# Mutations in a minibinder against a Pseudogymnoascus PRELI/MSF1 domain-containing protein

Target, the PRELI/MSF1 domain-containing protein: MKVFSNSCNFDYSWEEVSTANWRKYCPWNDKSTHVIAVDTLSRHVDSDTGILRTERLITCKQSAPKWLLAMMGGNETSHVLETSYVDPQSKKVTMCSTNLTFANLIAVQETVIYRPTSDAKTEFHQEAKVTAVCGGWQKIKTAVEEATVCQFQKNAIKGREGFEAVLEMSRLAFSEEKSRQKIMA

Starting minibinder: MKKFSDSGYPTLDEFEEFLDYAEMLDNGTITKYQKKEMKRLLKKLPFLSPELQDEVRERIDKAP

Predicted complex (target, then binder):
């Protein structure tokens, strides 16, 4: 098993981040070029906690090494199951993702967490666990895991850049709405 | 015009075949022909370092 992790802070409030996270799959977001389809499978609000649980099937077009493309039969698309939890009481967004494509060969399990900081910004934490579930020798399994983590890191950088673009667009929309409200005197 | 194979890289079936041979090698059921085929498939695994390729080849050659 190989683990990738990354943490950073966004100079945006948790409310801005949670709203932008909802919108990152909107059709008008050109910054998420690796995501070509999003299908909501279920959505449920827990009546006791208020936690919103959403399951989505994400269809992705990934930049992949030639050896992986050959194994995919030249098909650049992959499918990911994402489960998100929005907890309004603790102000926490948790996103758990797992690959459906090649699941009998490699398991990629991603967890992303957004939490508010004490200075009214947002802490971001991302972790991915990559486990070769194929047969064979441990050194071959490790090589598969290392190659997969390398590709995941490249895709994660692009995903973060796309999310920051959504945050900026969302901030501009909030700013325009506040200006309209202030015209009322 | 001749269709060119770009199969310097393995298909999924070829990779799974290689893994099956690795199991046969370890449990002593691999044939001489299968060892030869396993070495052919090994060359198609570019994500293995040269050192690991050599190590795998030695393991195949040393198996009874």
């Amino acid at each position: 098993m190989k683990v990738f992790s990354n943490s950073c802070n966004f100079d945006y409030s948790w409310e801005e981040v949670s709203t932008a996270n909802w919108r990152k799959y909107c059709p008008w977001n050109d910054k998420s070029t690796h995501v070509i389809a999003v299908d909501t499978l279920s959505r449920h609000v827990d009546s006791d906690t208020g936690i919103l649980r959403t399951e989505r099937l994400i269809t992705c077009k990934q930049s992949a090494p030639k050896w992986l493309l050959a194994m995919m039969g030249g098909n650049e698309t992959s499918h990911v199951l994402e489960t998100s939890y929005v907890d309004p009481q603790s102000k926490k967004v948790t996103m758990c993702s797992t690959n459906l494509t090649f699941a009998n060969l490699i398991a990629v399990q991603e967890t992303v967490i957004y939490r508010p900081t004490s200075d009214a910004k947002t802490e971001f934490h991302q972790e991915a666990k990559v486990t070769a579930v194929c047969g064979g020798w441990q050194k071959i399994k490790t090589a598969v895991e290392e190659a997969t983590v390398c590709q995941f890191q490249k895709n994660a950088i692009k995903g973060r850049e796309g999310f920051e673009a959504v945050l900026e667009m969302s901030r501009l929309a909030f700013s325009e709405e506040k200006s309209r409200q202030k015209i009322m005197a | 015009m001749k269709k060119f194979s770009d199969s310097g890289y393995p298909t999924l079936d070829e990779f799974e075949e290689f893994l099956d041979y690795a199991e046969m090698l370890d449990n002593g059921t691999i044939t001489k022909y299968q060892k030869k085929e396993m070495k052919r498939l090994l060359k198609k695994l570019p994500f293995l370092s040269p050192e690991l390729q050599d190590e795998v080849r030695e393991r195949i050659d040393k198996a009874p």

All structures and binding changes were computed rather than measured.

## A to G at position 22, M to R at position 38, R to K at position 59

Predicted binding was far weaker than for the starting design, which remained the incumbent. The original residues, one from each binder helix, all packed against target W137. The mutant had no reliable pose, but disruption of this shared pocket was a plausible cause.

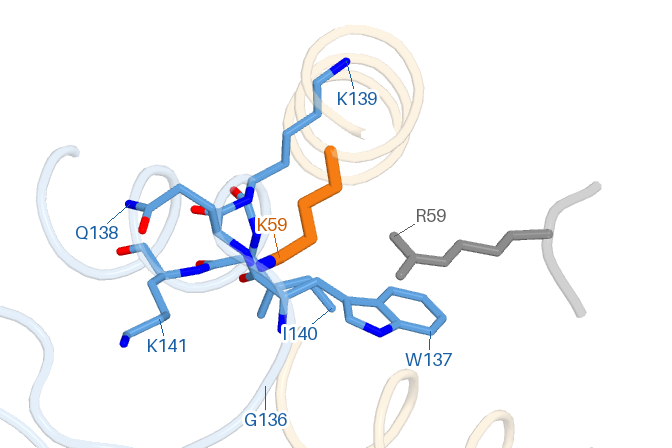
R to K at position 59 near target W137 and K139, overlaid on the earlier pose, with the old side chain gray, the new one orange and the target blue. Here and below, any dashes link polar atoms that lie close in one sampled model; the text counts only contacts that most of the models share.

## L to D at position 19, D to Y at position 26, E to K at position 55

Computed binding fell sharply, and the mutant could not be placed with confidence. In the incumbent, L19 lay against target C134 and G135, D26 hydrogen-bonded to target W137, and E55 formed a salt bridge with target K139. Reversing that last charge may have introduced repulsion.

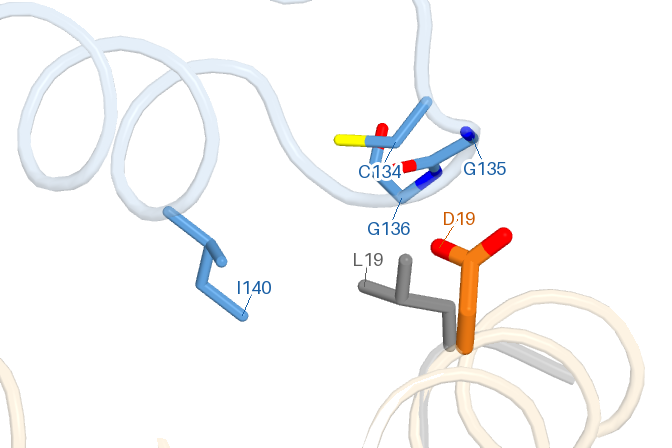
L to D at position 19 near target C134 and G135, overlaid on the earlier pose.

## F to M at position 18, L to T at position 19, E to Q at position 55

These mutations were expected to reduce affinity. In the first helix, M18 only grazed target I140, against which F18 had packed, and T19 touched target G136 instead of C134 and G135. Q55 replaced the salt bridge to target K139 with a hydrogen bond. Thinner packing and the lost charge pair could both have contributed.

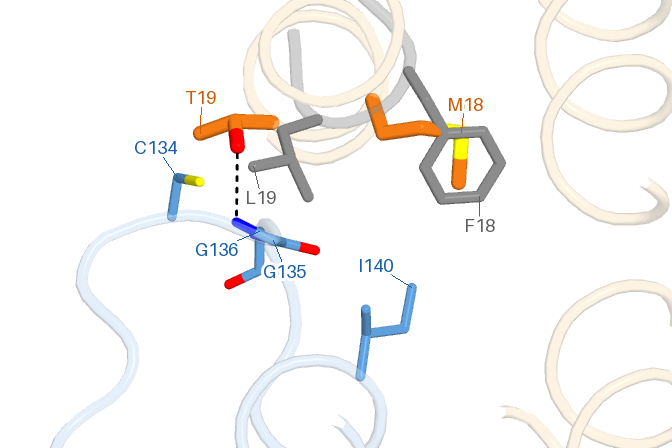
L to T at position 19 and F to M at position 18, with target C134, G135, G136 and I140.

## L to I at position 12, A to M at position 22, F to I at position 47

By the model, this mutant was less likely to bind. I12 packed more closely on target M71, F102 and L105, M22 added target I140 to its W137 contact, and I47 exchanged target A143 for A147. However, binder F15, L19 and L25 lost contacts with target I140, G135 and W137, respectively, which may have outweighed the gains.

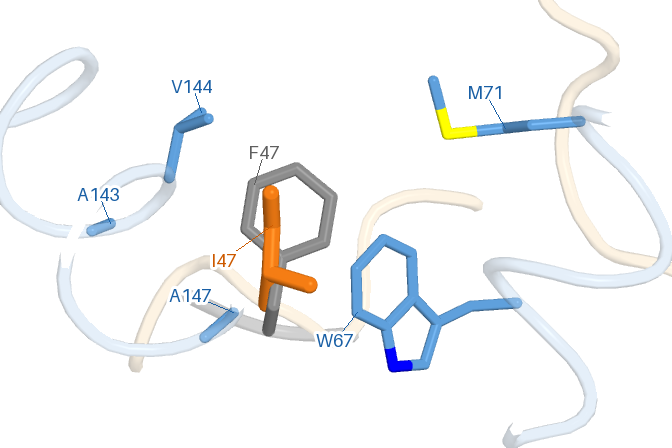
F to I at position 47, with target W67, A143, V144 and A147.

## T to V at position 11, L to M at position 25

Predicted binding was much weaker, with no dependable pose. Binder loop residue T11 had only brushed target A70 and M71, while L25 packed on target W137. These contacts did not explain so large a loss.

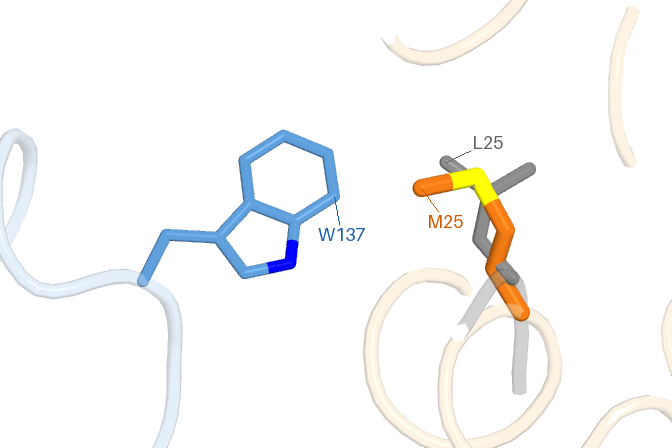
L to M at position 25 beside target W137, overlaid on the earlier pose.

## P to V at position 46, L to F at position 48, R to D at position 59

Computed binding was essentially unchanged, and the incumbent was kept. In the binder loop, V46 still touched target W67, and F48 reached target A143 as well as I140. D59 retained packing on target W137 and took over the salt bridge to target K139 from E55, suggesting that either position could supply the acid.

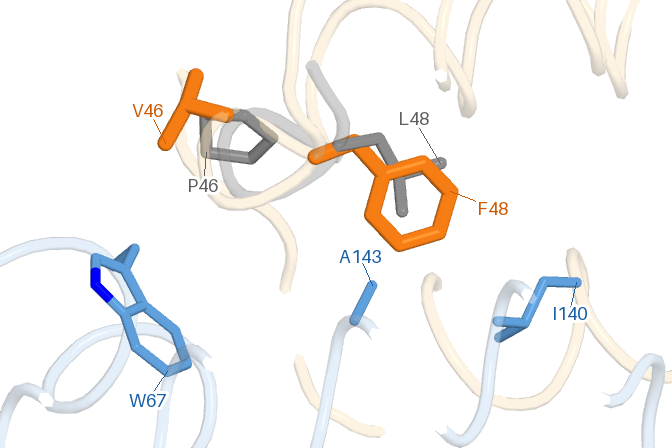
L to F at position 48 and P to V at position 46, with target W67, I140 and A143.

## A to D at position 22, E to L at position 55, R to V at position 59

The model rated this mutant far less likely to bind and left its placement uncertain. Two side chains bordering target W137 were altered, and the acid paired with target K139 was removed without replacement. Their effects could not be separated.

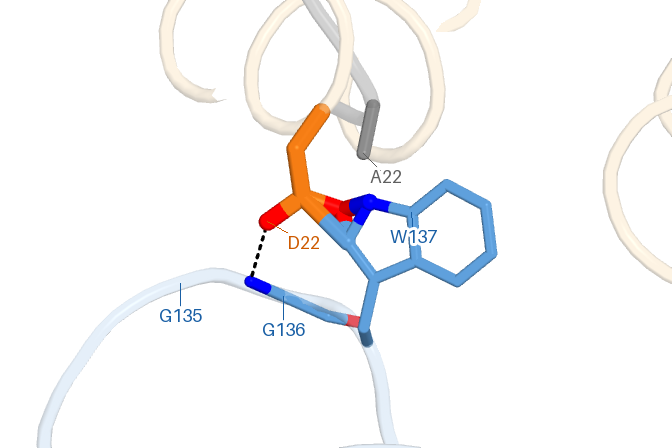
A to D at position 22, with target G135, G136 and W137.

## L to F at position 19, F to Q at position 47, R to N at position 59

A large reduction in affinity was predicted, and no credible pose emerged. Binder F47 had covered target W67, A143 and V144, a nonpolar patch probably ill suited to glutamine. The residues touching target C134, G135 and W137 also changed, leaving the cause uncertain.

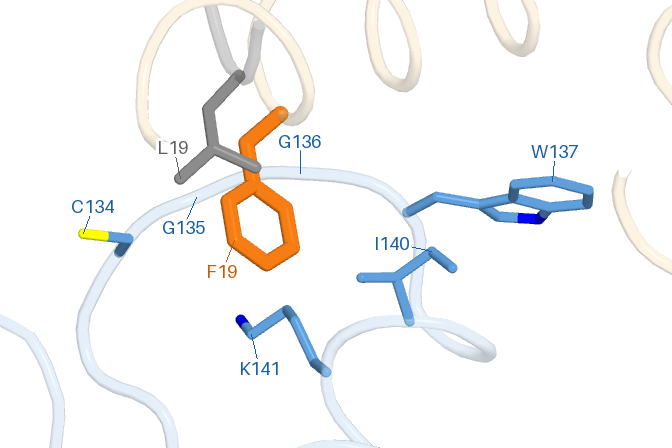
L to F at position 19, with target C134, G135, W137 and I140.

## L to I at position 12, D to E at position 26, F to V at position 47

Computed binding dropped steeply, leaving the pose unresolved. Position 12 had contributed little contact. Valine offered less surface than F47 to target W67, and the longer E26 may have misaligned the hydrogen bond to target W137.

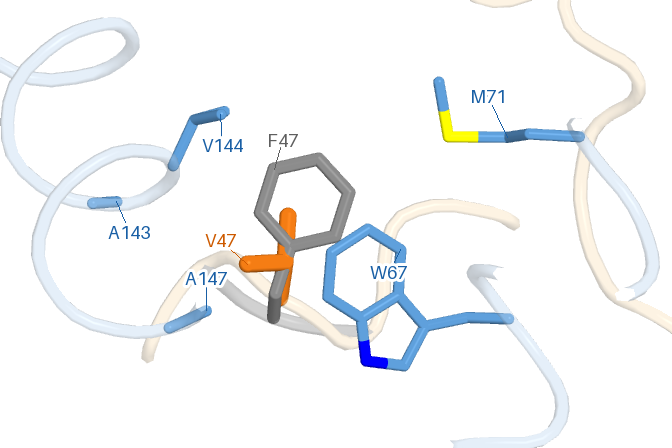
F to V at position 47, with target W67, A143 and V144.

## Y to Q at position 9, D to I at position 26, R to L at position 59

This combination was expected to reduce affinity greatly and gave no trustworthy pose. It removed the binder loop's aromatic ring from target K66 and W67 and put nonpolar residues at two positions flanking target W137. Isoleucine could not reproduce the side-chain hydrogen bond of D26, one possible reason for the loss.

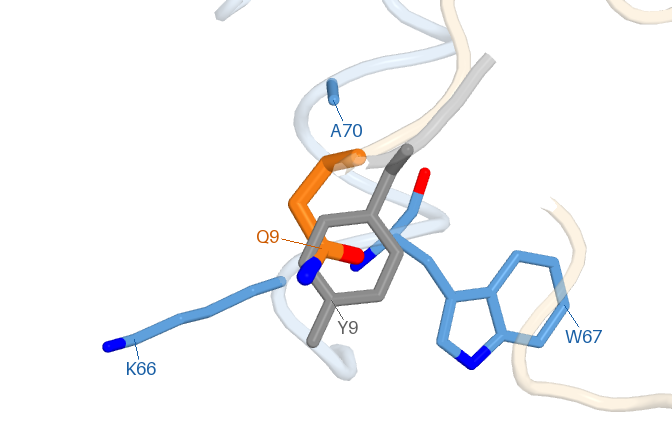
Y to Q at position 9, with target K66, W67 and A70.

## L to R at position 25, L to F at position 52

Predicted binding weakened. R25 still packed on target W137, and F52, in the third helix, reached target I140 in addition to K139. Binder F4 and I60 also gained contacts, so contact changes did not account for the decline.

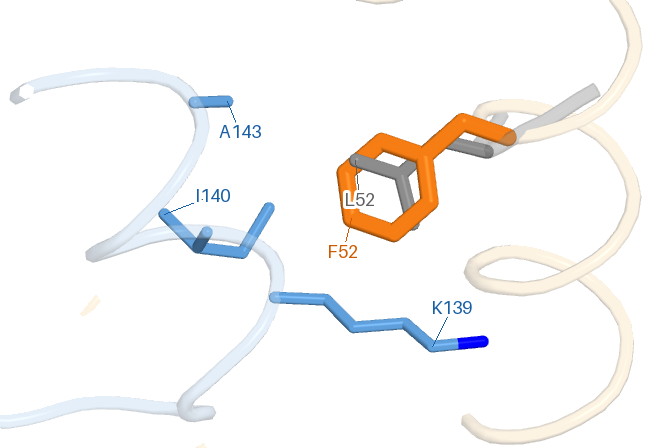
L to F at position 52, with target K139, I140 and A143.

## F to I at position 18, L to S at position 48

The mutant was about as likely to bind, by the model, and the starting design stayed the incumbent. Both positions largely gave up packing on target I140, and binder F47 lost target W67 and V144. A hydrogen bond from S48 to target E146 and new contacts from binder F4 and F15 may have compensated.

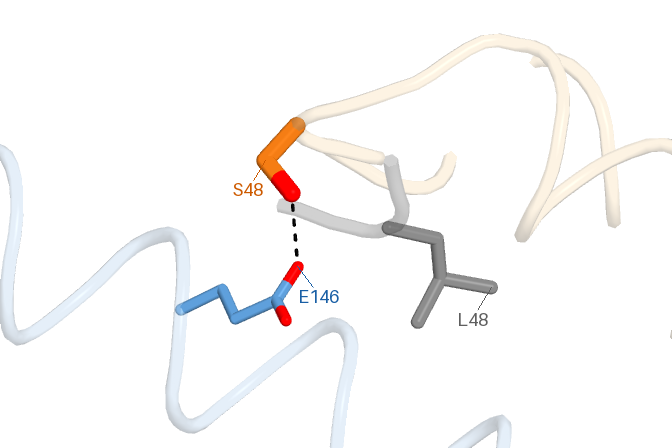
L to S at position 48 beside target E146, with the old binder overlaid on the new pose.

## L to W at position 12, L to Q at position 19, P to G at position 46

Predicted binding was stronger, and this mutant became the incumbent. Whereas L12 had barely reached target M71, F102 and L105, the larger W12 packed against these residues and N104. Q19 hydrogen-bonded to the backbone of target G135, and binder F15 took over the contact with target C134. G46 made no persistent contact, giving up target W67. Fuller packing and the new hydrogen bond were plausible sources of the gain, though neither was tested alone.

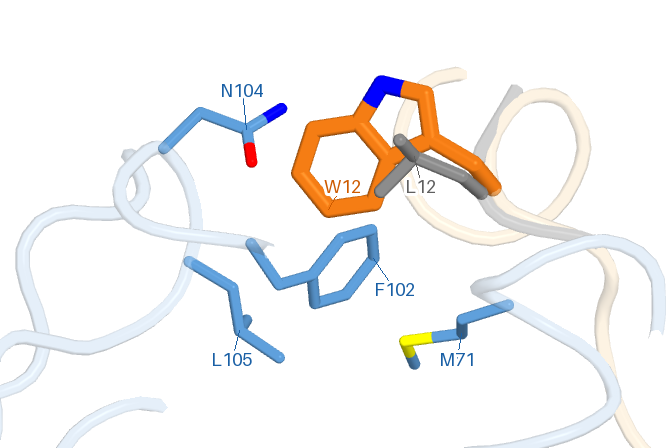
L to W at position 12, with target M71, F102, N104 and L105.

## A to E at position 22, L to V at position 25

These mutations were expected to enhance affinity further and were carried forward. Alanine had only packed on target W137, but E22 also hydrogen-bonded to its backbone and touched target G136. V25 preserved the W137 contact. Glutamate may have combined reach and polarity in a way that glycine, aspartate and methionine did not, although it was never isolated.

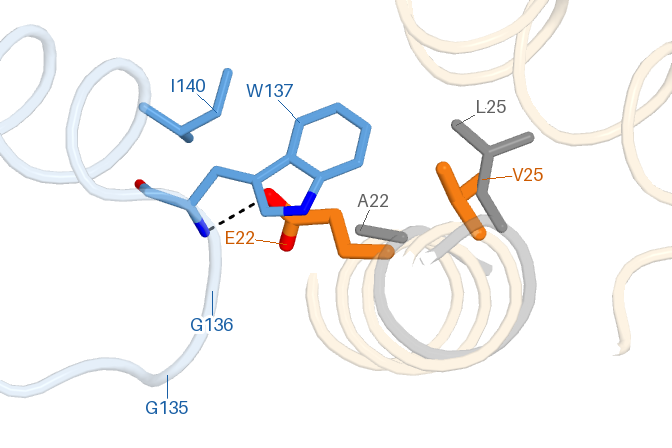
A to E at position 22 and L to V at position 25, with target G136 and W137.

## P to A at position 10

Computed binding rose over the incumbent, and the mutation was retained. Binder loop residue P10 had packed on target M71 and shared a backbone hydrogen bond with it, whereas A10 only skimmed target W67, A70 and M71. Direct contacts did not explain the gain, although removing proline may have let the loop settle more favorably.

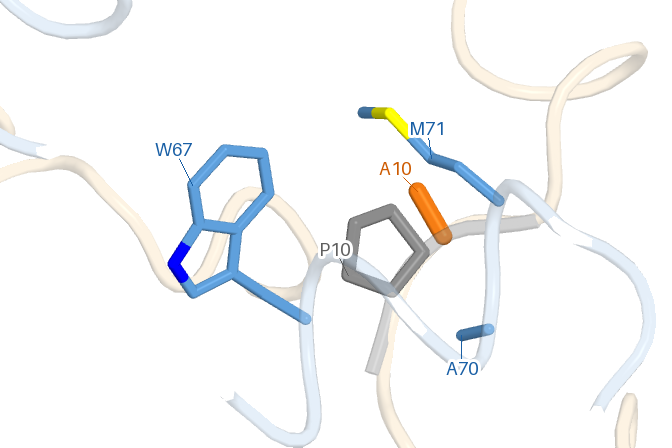
P to A at position 10, with target W67, A70 and M71.

## Final design and target preferences

The best design carried A10, W12, Q19, E22, V25 and G46. Its modelled interface was confident, and its predicted binding was far stronger than at the start.

Final minibinder: MKKFSDSGYATWDEFEEFQDYEEMVDNGTITKYQKKEMKRLLKKLGFLSPELQDEVRERIDKAP

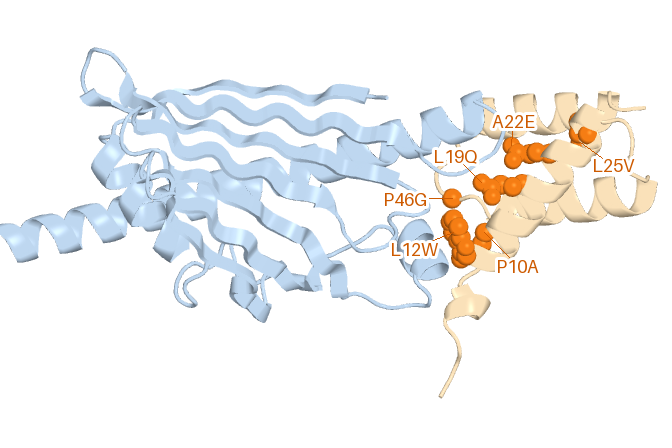
The final complex, with the target pale blue, the binder pale orange and mutated side chains as orange spheres.

The predictions favored aromatic side chains over the target's nonpolar surface: binder Y9 and F47 against W67, W12 against M71, F102 and L105, and F15 against M71, L105 and I140. Along the target's G135–W137 loop, they favored long polar side chains, binder Q19 and E22, that hydrogen-bonded to the backbone. Target W137 was enclosed by binder V25, M38, V56 and R59 and hydrogen-bonded to D26, while target K139 paired with an acid at binder position 55 or 59.

Binder positions 18, 46 and 48 tolerated some substitutions, and alanine was preferred to proline at position 10. The predictions argued against replacing D26 or F47, or leaving target K139 without an acidic partner, although these changes were only tested alongside other mutations.